Student: What is the target, and how does the starting design sit on it?

The target is a DUF3489 domain-containing protein from Alphaproteobacteria: MTKAKQQTATPVSEKGPSKLDRLIALLRQPDGATMPVMMEATQWQAHSVRGALAGSLRKKGHAVQSAAKDGVRTWRIVEAAQ

The starting antibody Fv is: VH: EVQLQQSGPVLVKPGASVKISCKASGYTLTGYAMHWVRQSNGKSLEWIGRIIPVLGLVSYKHNFKDKASLTVDKSSSTAYMELHSLTSEDSAVYYCARSFFEYWGQGTTLTVSS VL: QAVVTQESALTTSPGETVTLTCRSSTGAITTKTNVNWVQEKPDHLFTGLIAGLSDRVPGVPARFSGSLIGDKAALTITGAQTEDEAIYFCALMHNDDVVFGGGTKLTVL

Here is the predicted structure of the unmutated complex.
């Protein structure tokens, strides 16, 4: 009946939405985000993604943590009052 | 080992739709994006679009926006591309490729013939 | 409409250094541009070489390197091998769009 949830146009693809907003959305996914998927969504190189993780998001009040499992590192936003 | 296994060759008549699958193994599908690319006989590569499965976020090249529909089934680790309203100009080999084009499927030959 | 231009063909010899370039019609390639390099060997065997301008894909031989030369992306093969005979494509990723170059056929004699 319906295609997978995605549709051709995302709610943010026509752009007003910032690449930082996409990054935040990834970081809020239950399993967090890998470096490759963050780079794909932002179209930034790894060093720019790391800069956002280490600086820009923290300045906006987000707590970012990472964990590694089986050699794969993921990052996620840890929300207060969870 | 990362592998992208695509569905087999397809022969259809003009006007048909087809759905090509790309089953991913050796990695977690939601950690990456999936791109779709085609190569017509002896020609350069054409990017069709990309899906980011974890967000359901899809981007299409403008000329493929009404031609292709990209989806994923996360439970089977399979990406799909449906192609609509086929003409002979759509005859090509179609590839899935993981983020940054690091790993590629073996290709799916599509022949559209009257 | 962006056009990405590559040399159509280059010839080198084993042990030599050869550089392939990739230029965009819509502006200079910079250190912030996402450029990917892909190798096509016979029977449509595609493998990624370089991601994000200069990051070598794991398992790719160290003789392959990506860089910026002026306003162009470059793939340099330092000490070319006969198995490097292939077609090389660059892909520019920008604003949720991807543009492939026309490919460079590298012959190693």
């Amino acid at each position: 009946m319906t295609k997978a949830k995605q549709q051709t146009a995302t709610p943010v693809s026509e752009k007003g939405p910032s690449k930082l907003d996409r990054l935040i959305a990834l970081l809020r996914q239950p399993d967090g985000a890998t470096m490759p998927v963050m780079m794909e969504a932002t179209q930034w190189q790894a060093h720019s993604v790391r800069g956002a993780l280490a600086g820009s998001l923290r300045k906006k009040g987000h707590a970012v943590q990472s964990a590694a499992k089986d050699g794969v590192r993921t990052w996620r936003i840890v929300e207060a009052a969870q | 080992e990362v592998q992208l296994q695509q569905s087999g060759p397809v022969l259809v008549k003009p006007g048909a739709s087809v759905k090509i699958s790309c089953k991913a193994s050796g990695y977690t599908l939601t950690g990456y994006a999936m791109h779709w690319v085609r190569q017509s006989n002896g020609k350069s590569l054409e990017w069709i679009g990309r899906i980011i499965p974890v967000l359901g976020l899809v981007s299409y090249k403008h000329n493929f926006k009404d031609k292709a529909s990209l989806t994923v089934d996360k439970s089977s680790s399979t990406a799909y591309m449906e192609l609509h309203s086929l003409t002979s100009e759509d005859s090509a080999v179609y590839y899935c490729a993981r983020s940054f084009f690091e790993y590629w499927g073996q290709g799916t030959t599509l022949t559209v013939s009257s | 409409q962006a056009v990405v231009t590559q040399e159509s063909a280059l010839t080198t010899s084993p042990g030599e250094t050869v550089t392939l370039t990739c230029r965009s019609s819509t502006g200079a390639i910079t250190t912030k541009t996402n450029v990917n390099w892909v190798q096509e060997k016979p029977d449509h065997l595609f493998t990624g070489l370089i991601a994000g301008l200069s990051d070598r894909v794991p398992g790719v031989p160290a003789r392959f390197s990506g860089s910026l030369i002026g306003d162009k992306a470059a793939l340099t093969i330092t000490g070319a091998q006969t198995e490097d005979e292939a077609i090389y494509f660059c892909a520019l990723m920008h604003n949720d769009d991807v543009v492939f170059g026309g490919g460079t056929k590298l012959t190693v004699l």

Tutor: The structures are predictions, and every effect on binding comes from a computed interface score rather than an experiment. Numbering is sequential along each chain. Antibody residues are labelled heavy or light; all others are the target's.

Heavy Ala33, His35, Arg50, Ser99 and Phe100 surround Glu40, on a target helix. Heavy CDR-H2 lies against Arg22, Ala25, Leu26, Gln29 and Ala41. The light chain hydrogen-bonds to loop residues Gln43 and Gln45, and light Asp96 forms a salt bridge with Arg22.

Student: Heavy Ile52, in CDR-H2, packs against Ala41. What does heavy Ile52Arg do?

Tutor: The modelled interface deteriorates sharply, and no reliable pose emerges. A long, charged side chain probably cannot fit this small nonpolar contact.

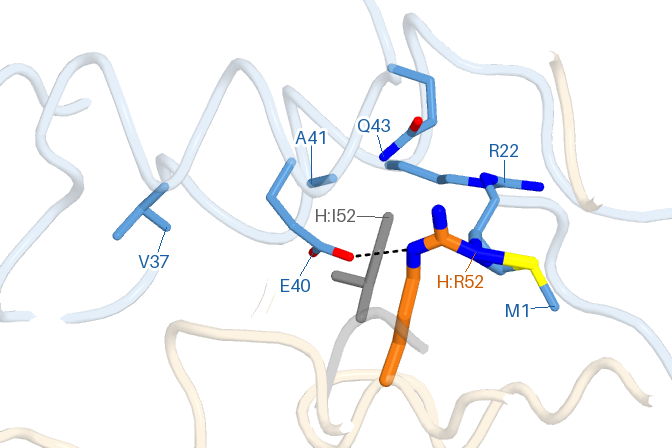
Heavy Ile52Arg near target Arg22, Glu40 and Ala41, with the old side chain gray, the new one orange and target residues blue. The close-ups each come from a single predicted structure, whose polar contacts are dashed; some don't hold up in repeat predictions, and the text doesn't count them.

Student: In the same loop, heavy Leu57 rests on Arg22. How about heavy Leu57Gly?

Tutor: That design is far less likely to bind, by the model. Glycine makes no lasting contact, and heavy Arg50's salt bridge and heavy Ser99's packing with Glu40 both disappear. Leucine may brace the wider interface.

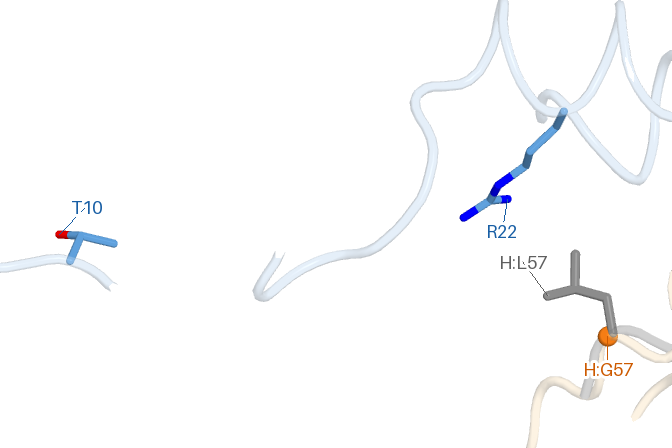
Heavy Leu57Gly with target Thr10 and Arg22.

Student: Light Thr31, in CDR-L1, has a backbone hydrogen bond to Gln45. What about light Thr31Ser?

Tutor: The score is essentially unchanged. Serine keeps the bond, so threonine's methyl group seems dispensable. The starting design remains the incumbent, the best so far.

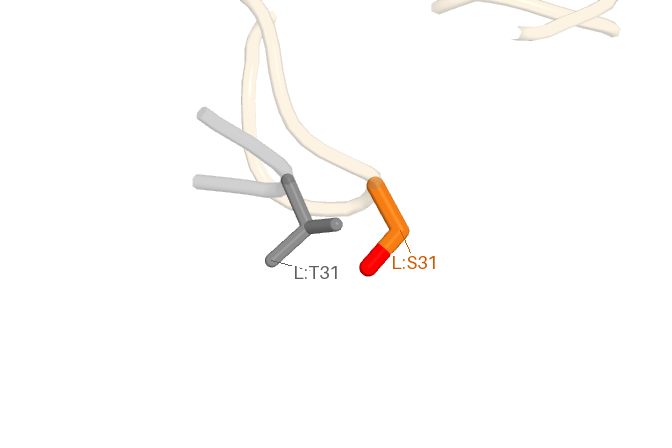
Light Thr31Ser, with no target residue close enough to draw.

Student: Suppose heavy Leu57Val replaces the leucine lying on Arg22?

Tutor: It is expected to hurt, though less than glycine. Valine only grazes Ser13 and Arg22, suggesting that this position needs leucine's reach.

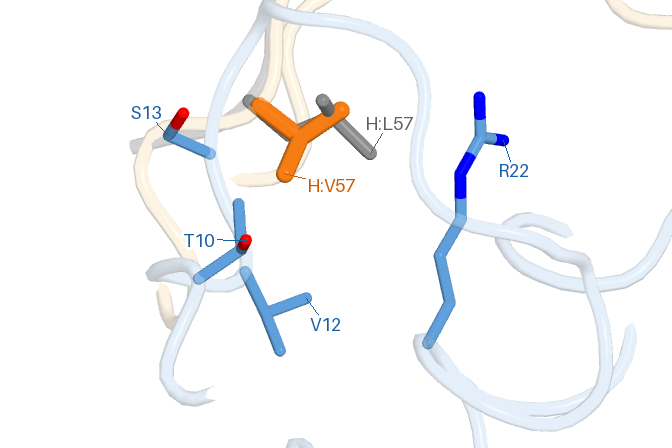
Heavy Leu57Val with target Ser13 and Arg22.

Student: Heavy Phe100, in CDR-H3, covers Pro36, Met39 and Glu40, while light Gly52, in CDR-L2, brushes Gln45. What of heavy Phe100Met with light Gly52Ser?

Tutor: The modelled interaction gets weaker. Methionine keeps the packing and backbone hydrogen bond with Glu40 but loses Pro36 and Met39; serine just skims Met39. Losing the broad ring may matter, but the two mutations cannot be separated.

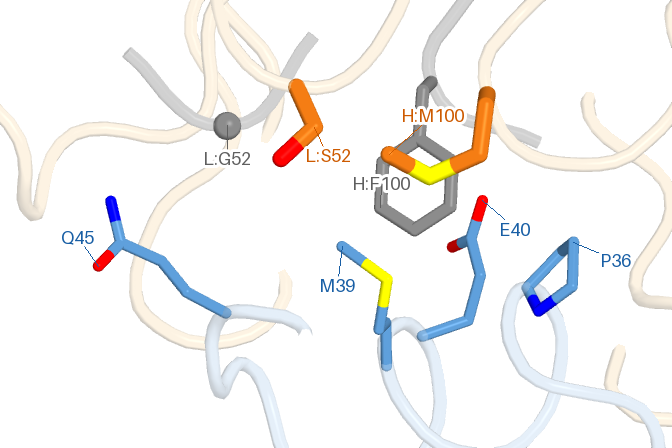
Heavy Phe100Met and light Gly52Ser with target Pro36, Met39, Glu40 and Gln45.

Student: Heavy Tyr32, in CDR-H1, packs on Pro36, and light Asn34, in CDR-L1, grazes Gln43. How does heavy Tyr32Thr plus light Asn34Ser fare?

Tutor: It is far inferior by the score. Threonine only brushes Glu40, and serine holds no contact. The pose shifts, costing contacts with Thr34, Glu40 and Gln29. Aromatic rings pack well on proline, so tyrosine may be an anchor, though either mutation could be responsible.

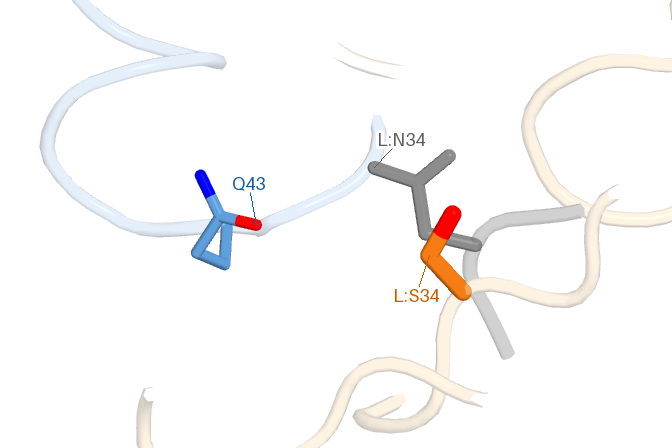
Light Asn34Ser with target Gln43.

Student: Both heavy Tyr32 and heavy Phe100 touch Pro36. What happens with heavy Tyr32Val and heavy Phe100Trp?

Tutor: The modelled interface deteriorates greatly. Valine scarcely reaches Val37. Tryptophan packs on Met39 and Glu40 and hydrogen-bonds to Pro36's backbone, but the pose moves and the bond to Thr34 breaks. Both designs lacking heavy Tyr32 shift, which hints at its importance without isolating it.

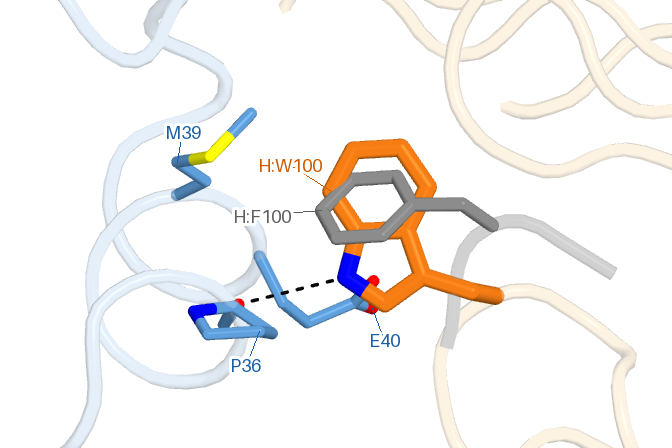
Heavy Phe100Trp with target Pro36, Met39 and Glu40.

Student: Heavy Gly31, in CDR-H1, makes a backbone hydrogen bond with Thr34. And heavy Gly31Asp?

Tutor: Predicted binding stays about level. Aspartate keeps the bond and adds packing on Thr34, so there seems to be room for a side chain, but this one is not retained.

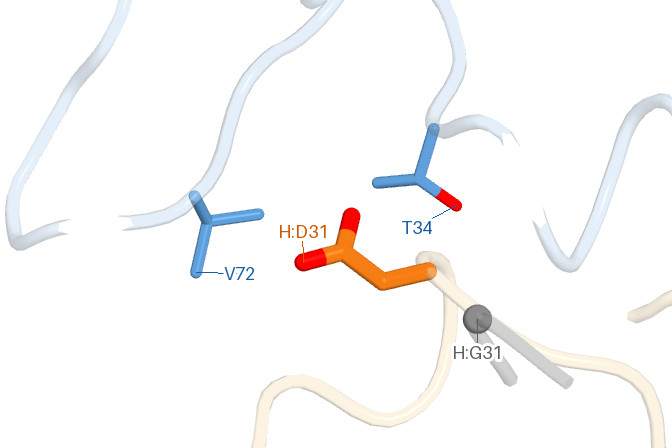
Heavy Gly31Asp with target Thr34 and Val72.

Student: What does light Asn34Leu do to that faint contact with Gln43?

Tutor: The modelled interface improves, and this design becomes the incumbent. Leucine packs against Gln43, Trp44 and Gln45. It probably covers the loop's nonpolar surfaces, which polar asparagine left largely unused.

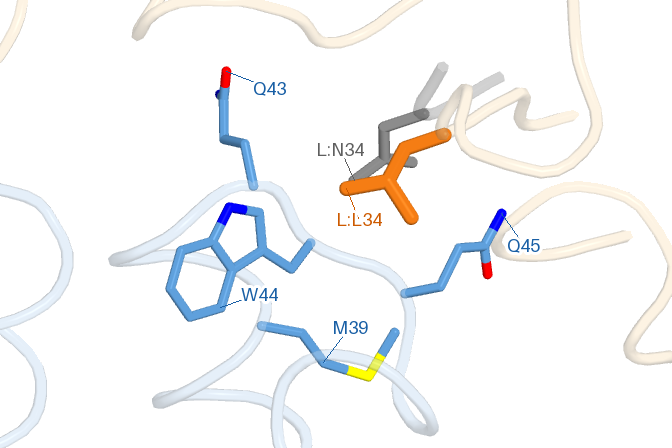
Light Asn34Leu with target Gln43, Trp44 and Gln45.

Student: With light Leu34 now against those three residues, what about light Leu34Asp?

Tutor: The modelled interaction gets much weaker. Aspartate finds no stable contact, and the backbone hydrogen bonds of light Thr33 and light Gly52 with Gln45 are lost. Though similar to leucine in shape, a carboxylate is costly to bury, which probably explains the difference.

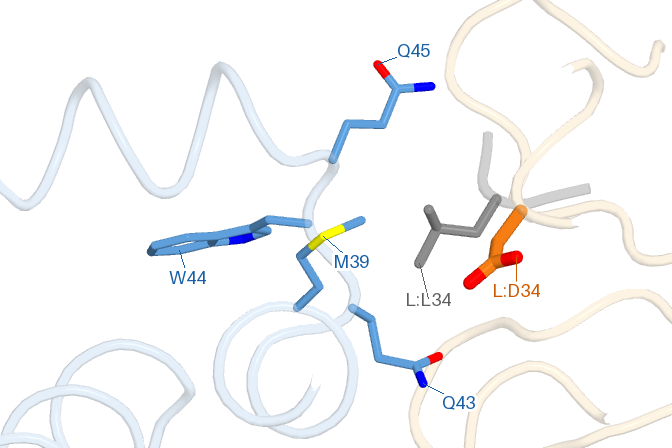
Light Leu34Asp with target Gln43, Trp44 and Gln45.

Student: Heavy Gly31 bonds to Thr34, and light Met93, in CDR-L3, lightly touches Glu40 and Gln43. How do heavy Gly31His and light Met93Ala do together?

Tutor: The design is more likely to bind, by the model, and both mutations join light Leu34 in the incumbent. Histidine keeps the bond and packs on Thr34, while alanine packs on Gln43. Light Asp97 gains a backbone hydrogen bond with Gln43, and heavy Leu57 reaches Pro17, although heavy Arg50's salt bridge and light Thr31's bond go.

The smaller alanine may let CDR-L3 settle closer. Aspartate also packed on Thr34 without a predicted gain, but neither mutation here can claim the credit alone.

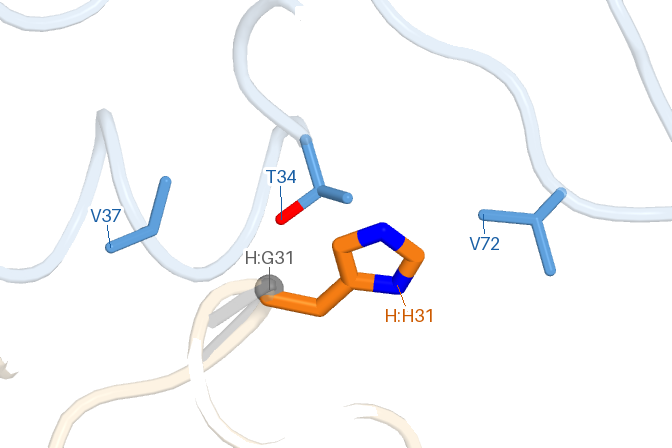
Heavy Gly31His with target Thr34, Val37 and Val72.

Student: Heavy Leu55, in CDR-H2, sits on Ala25, Leu26 and Gln29. What follows from heavy Leu55Ile?

Tutor: It roughly ties by the score, so leucine stays. Isoleucine touches the same three residues, and heavy His31 picks up Val72. This largely nonpolar patch apparently accepts either branching pattern.

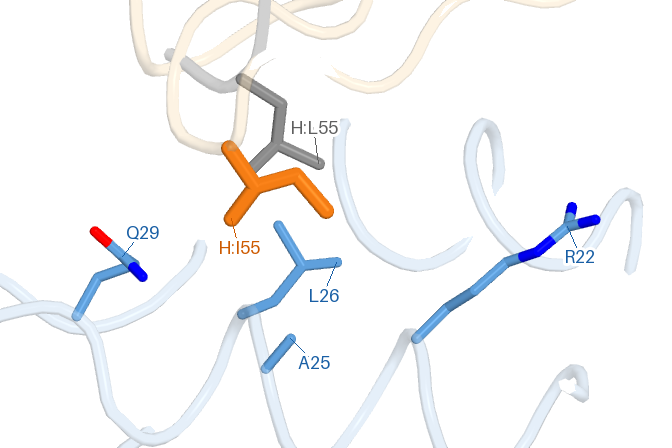
Heavy Leu55Ile with target Ala25, Leu26 and Gln29.

Student: Heavy His35, in CDR-H1, packs against Glu40 and hydrogen-bonds to it. What about heavy His35Arg?

Tutor: It is expected to hurt badly. Arginine forms a salt bridge with Glu40, as heavy Arg50 does again, but heavy Ser99 and Phe100 lose their hydrogen bonds to that glutamate, and light Ala93 leaves Gln43. The longer side chain probably disrupts a close-fitting network worth more than the added charge pairing.

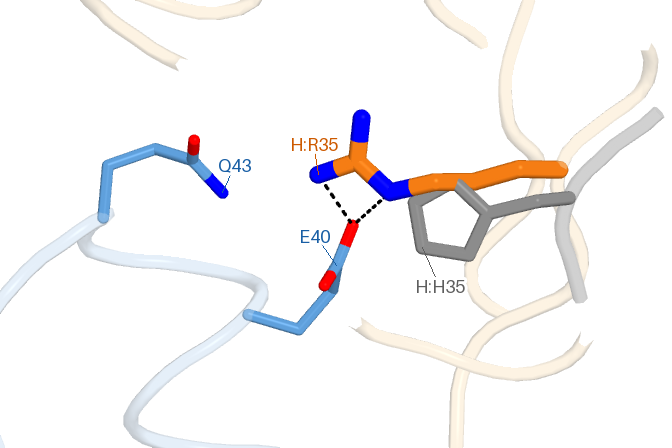
Heavy His35Arg with target Glu40 and Gln43.

Student: Heavy Ala33, in CDR-H1, packs on Glu40. Heavy Arg50, in CDR-H2, bonds to Glu40's backbone but lies near the like-charged Arg22. What do heavy Ala33Asn and heavy Arg50Asn give?

Tutor: A design far inferior by the score. Heavy Asn33 hydrogen-bonds to Glu40 and packs on Val37, while heavy Asn50 loses touch with the target. The pose shifts, and heavy Leu57 comes off Pro17 and Arg22. Any relief from repulsion seems outweighed by crowding, the lost backbone bond, or both.

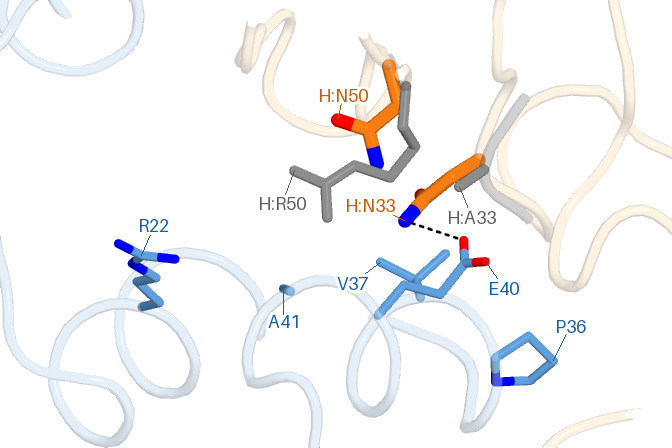
Heavy Ala33Asn and Arg50Asn with target Arg22, Val37 and Glu40.

Student: Light Thr31 now only skims Gln45 and His47, and light Leu34 packs along Gln43, Trp44 and Gln45. How about light Thr31Val with light Leu34Ala?

Tutor: The modelled interface deteriorates. Both new residues merely graze Gln45, the pose moves, and light Gly52 and Ala93 lose their contacts with the loop. Alanine is probably too short to replace leucine, though valine may contribute.

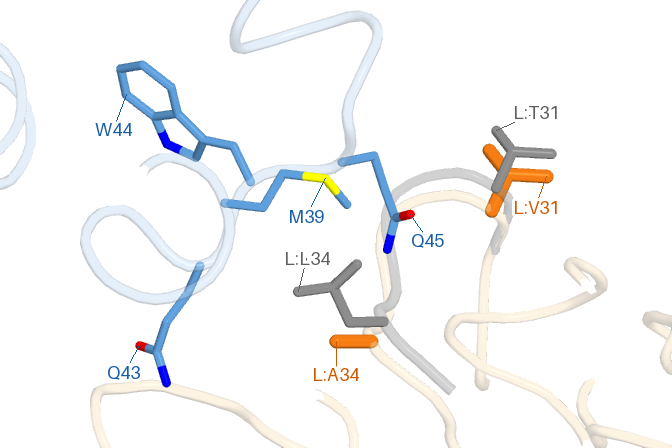
Light Thr31Val and Leu34Ala with target Gln43, Trp44 and Gln45.

Student: Which design comes out best overall?

Tutor: The incumbent with heavy Gly31His, light Asn34Leu and light Met93Ala. It is far superior to the start by the score, and its interface is confidently predicted.

Its sequence is: VH: EVQLQQSGPVLVKPGASVKISCKASGYTLTHYAMHWVRQSNGKSLEWIGRIIPVLGLVSYKHNFKDKASLTVDKSSSTAYMELHSLTSEDSAVYYCARSFFEYWGQGTTLTVSS VL: QAVVTQESALTTSPGETVTLTCRSSTGAITTKTLVNWVQEKPDHLFTGLIAGLSDRVPGVPARFSGSLIGDKAALTITGAQTEDEAIYFCALAHNDDVVFGGGTKLTVL

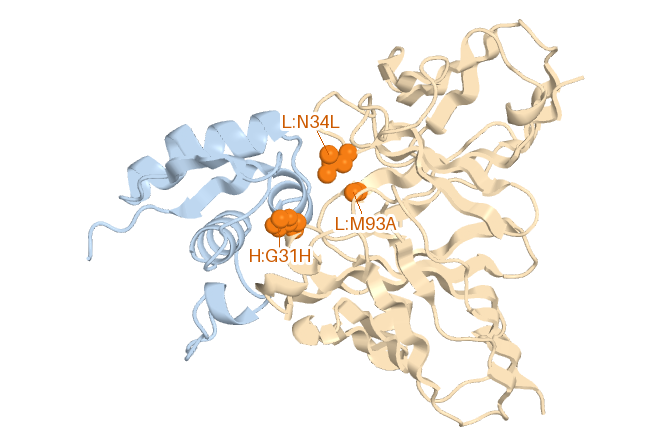
The whole final complex, with the target pale blue, the antibody pale orange and side chains that differ from the start as orange spheres.

Student: So what does this target want from a binder?

Tutor: The predictions favor enclosing Glu40 with heavy Ala33, His35, Ser99 and Phe100, while heavy Arg50 bonds to its backbone. Aromatic heavy Tyr32 and Phe100 appear to suit Pro36, although that evidence comes from paired mutations. CDR-H2 does best with branched nonpolar side chains: heavy Ile52 on Ala41, heavy Leu55 or Ile55 on Ala25 and Leu26, and heavy Leu57 reaching Arg22, which also pairs with light Asp96.

On the loop from Gln43 to Gln45, the model prefers hydrophobic light Leu34 amid backbone hydrogen bonds, and it favors small light Ala93 together with heavy His31 on Thr34. It argues against arginine in place of heavy Ile52 or His35, aspartate in place of light Leu34, and shortening heavy Leu57. Even next to Glu40, preserving the fit appears to matter more than adding a salt bridge.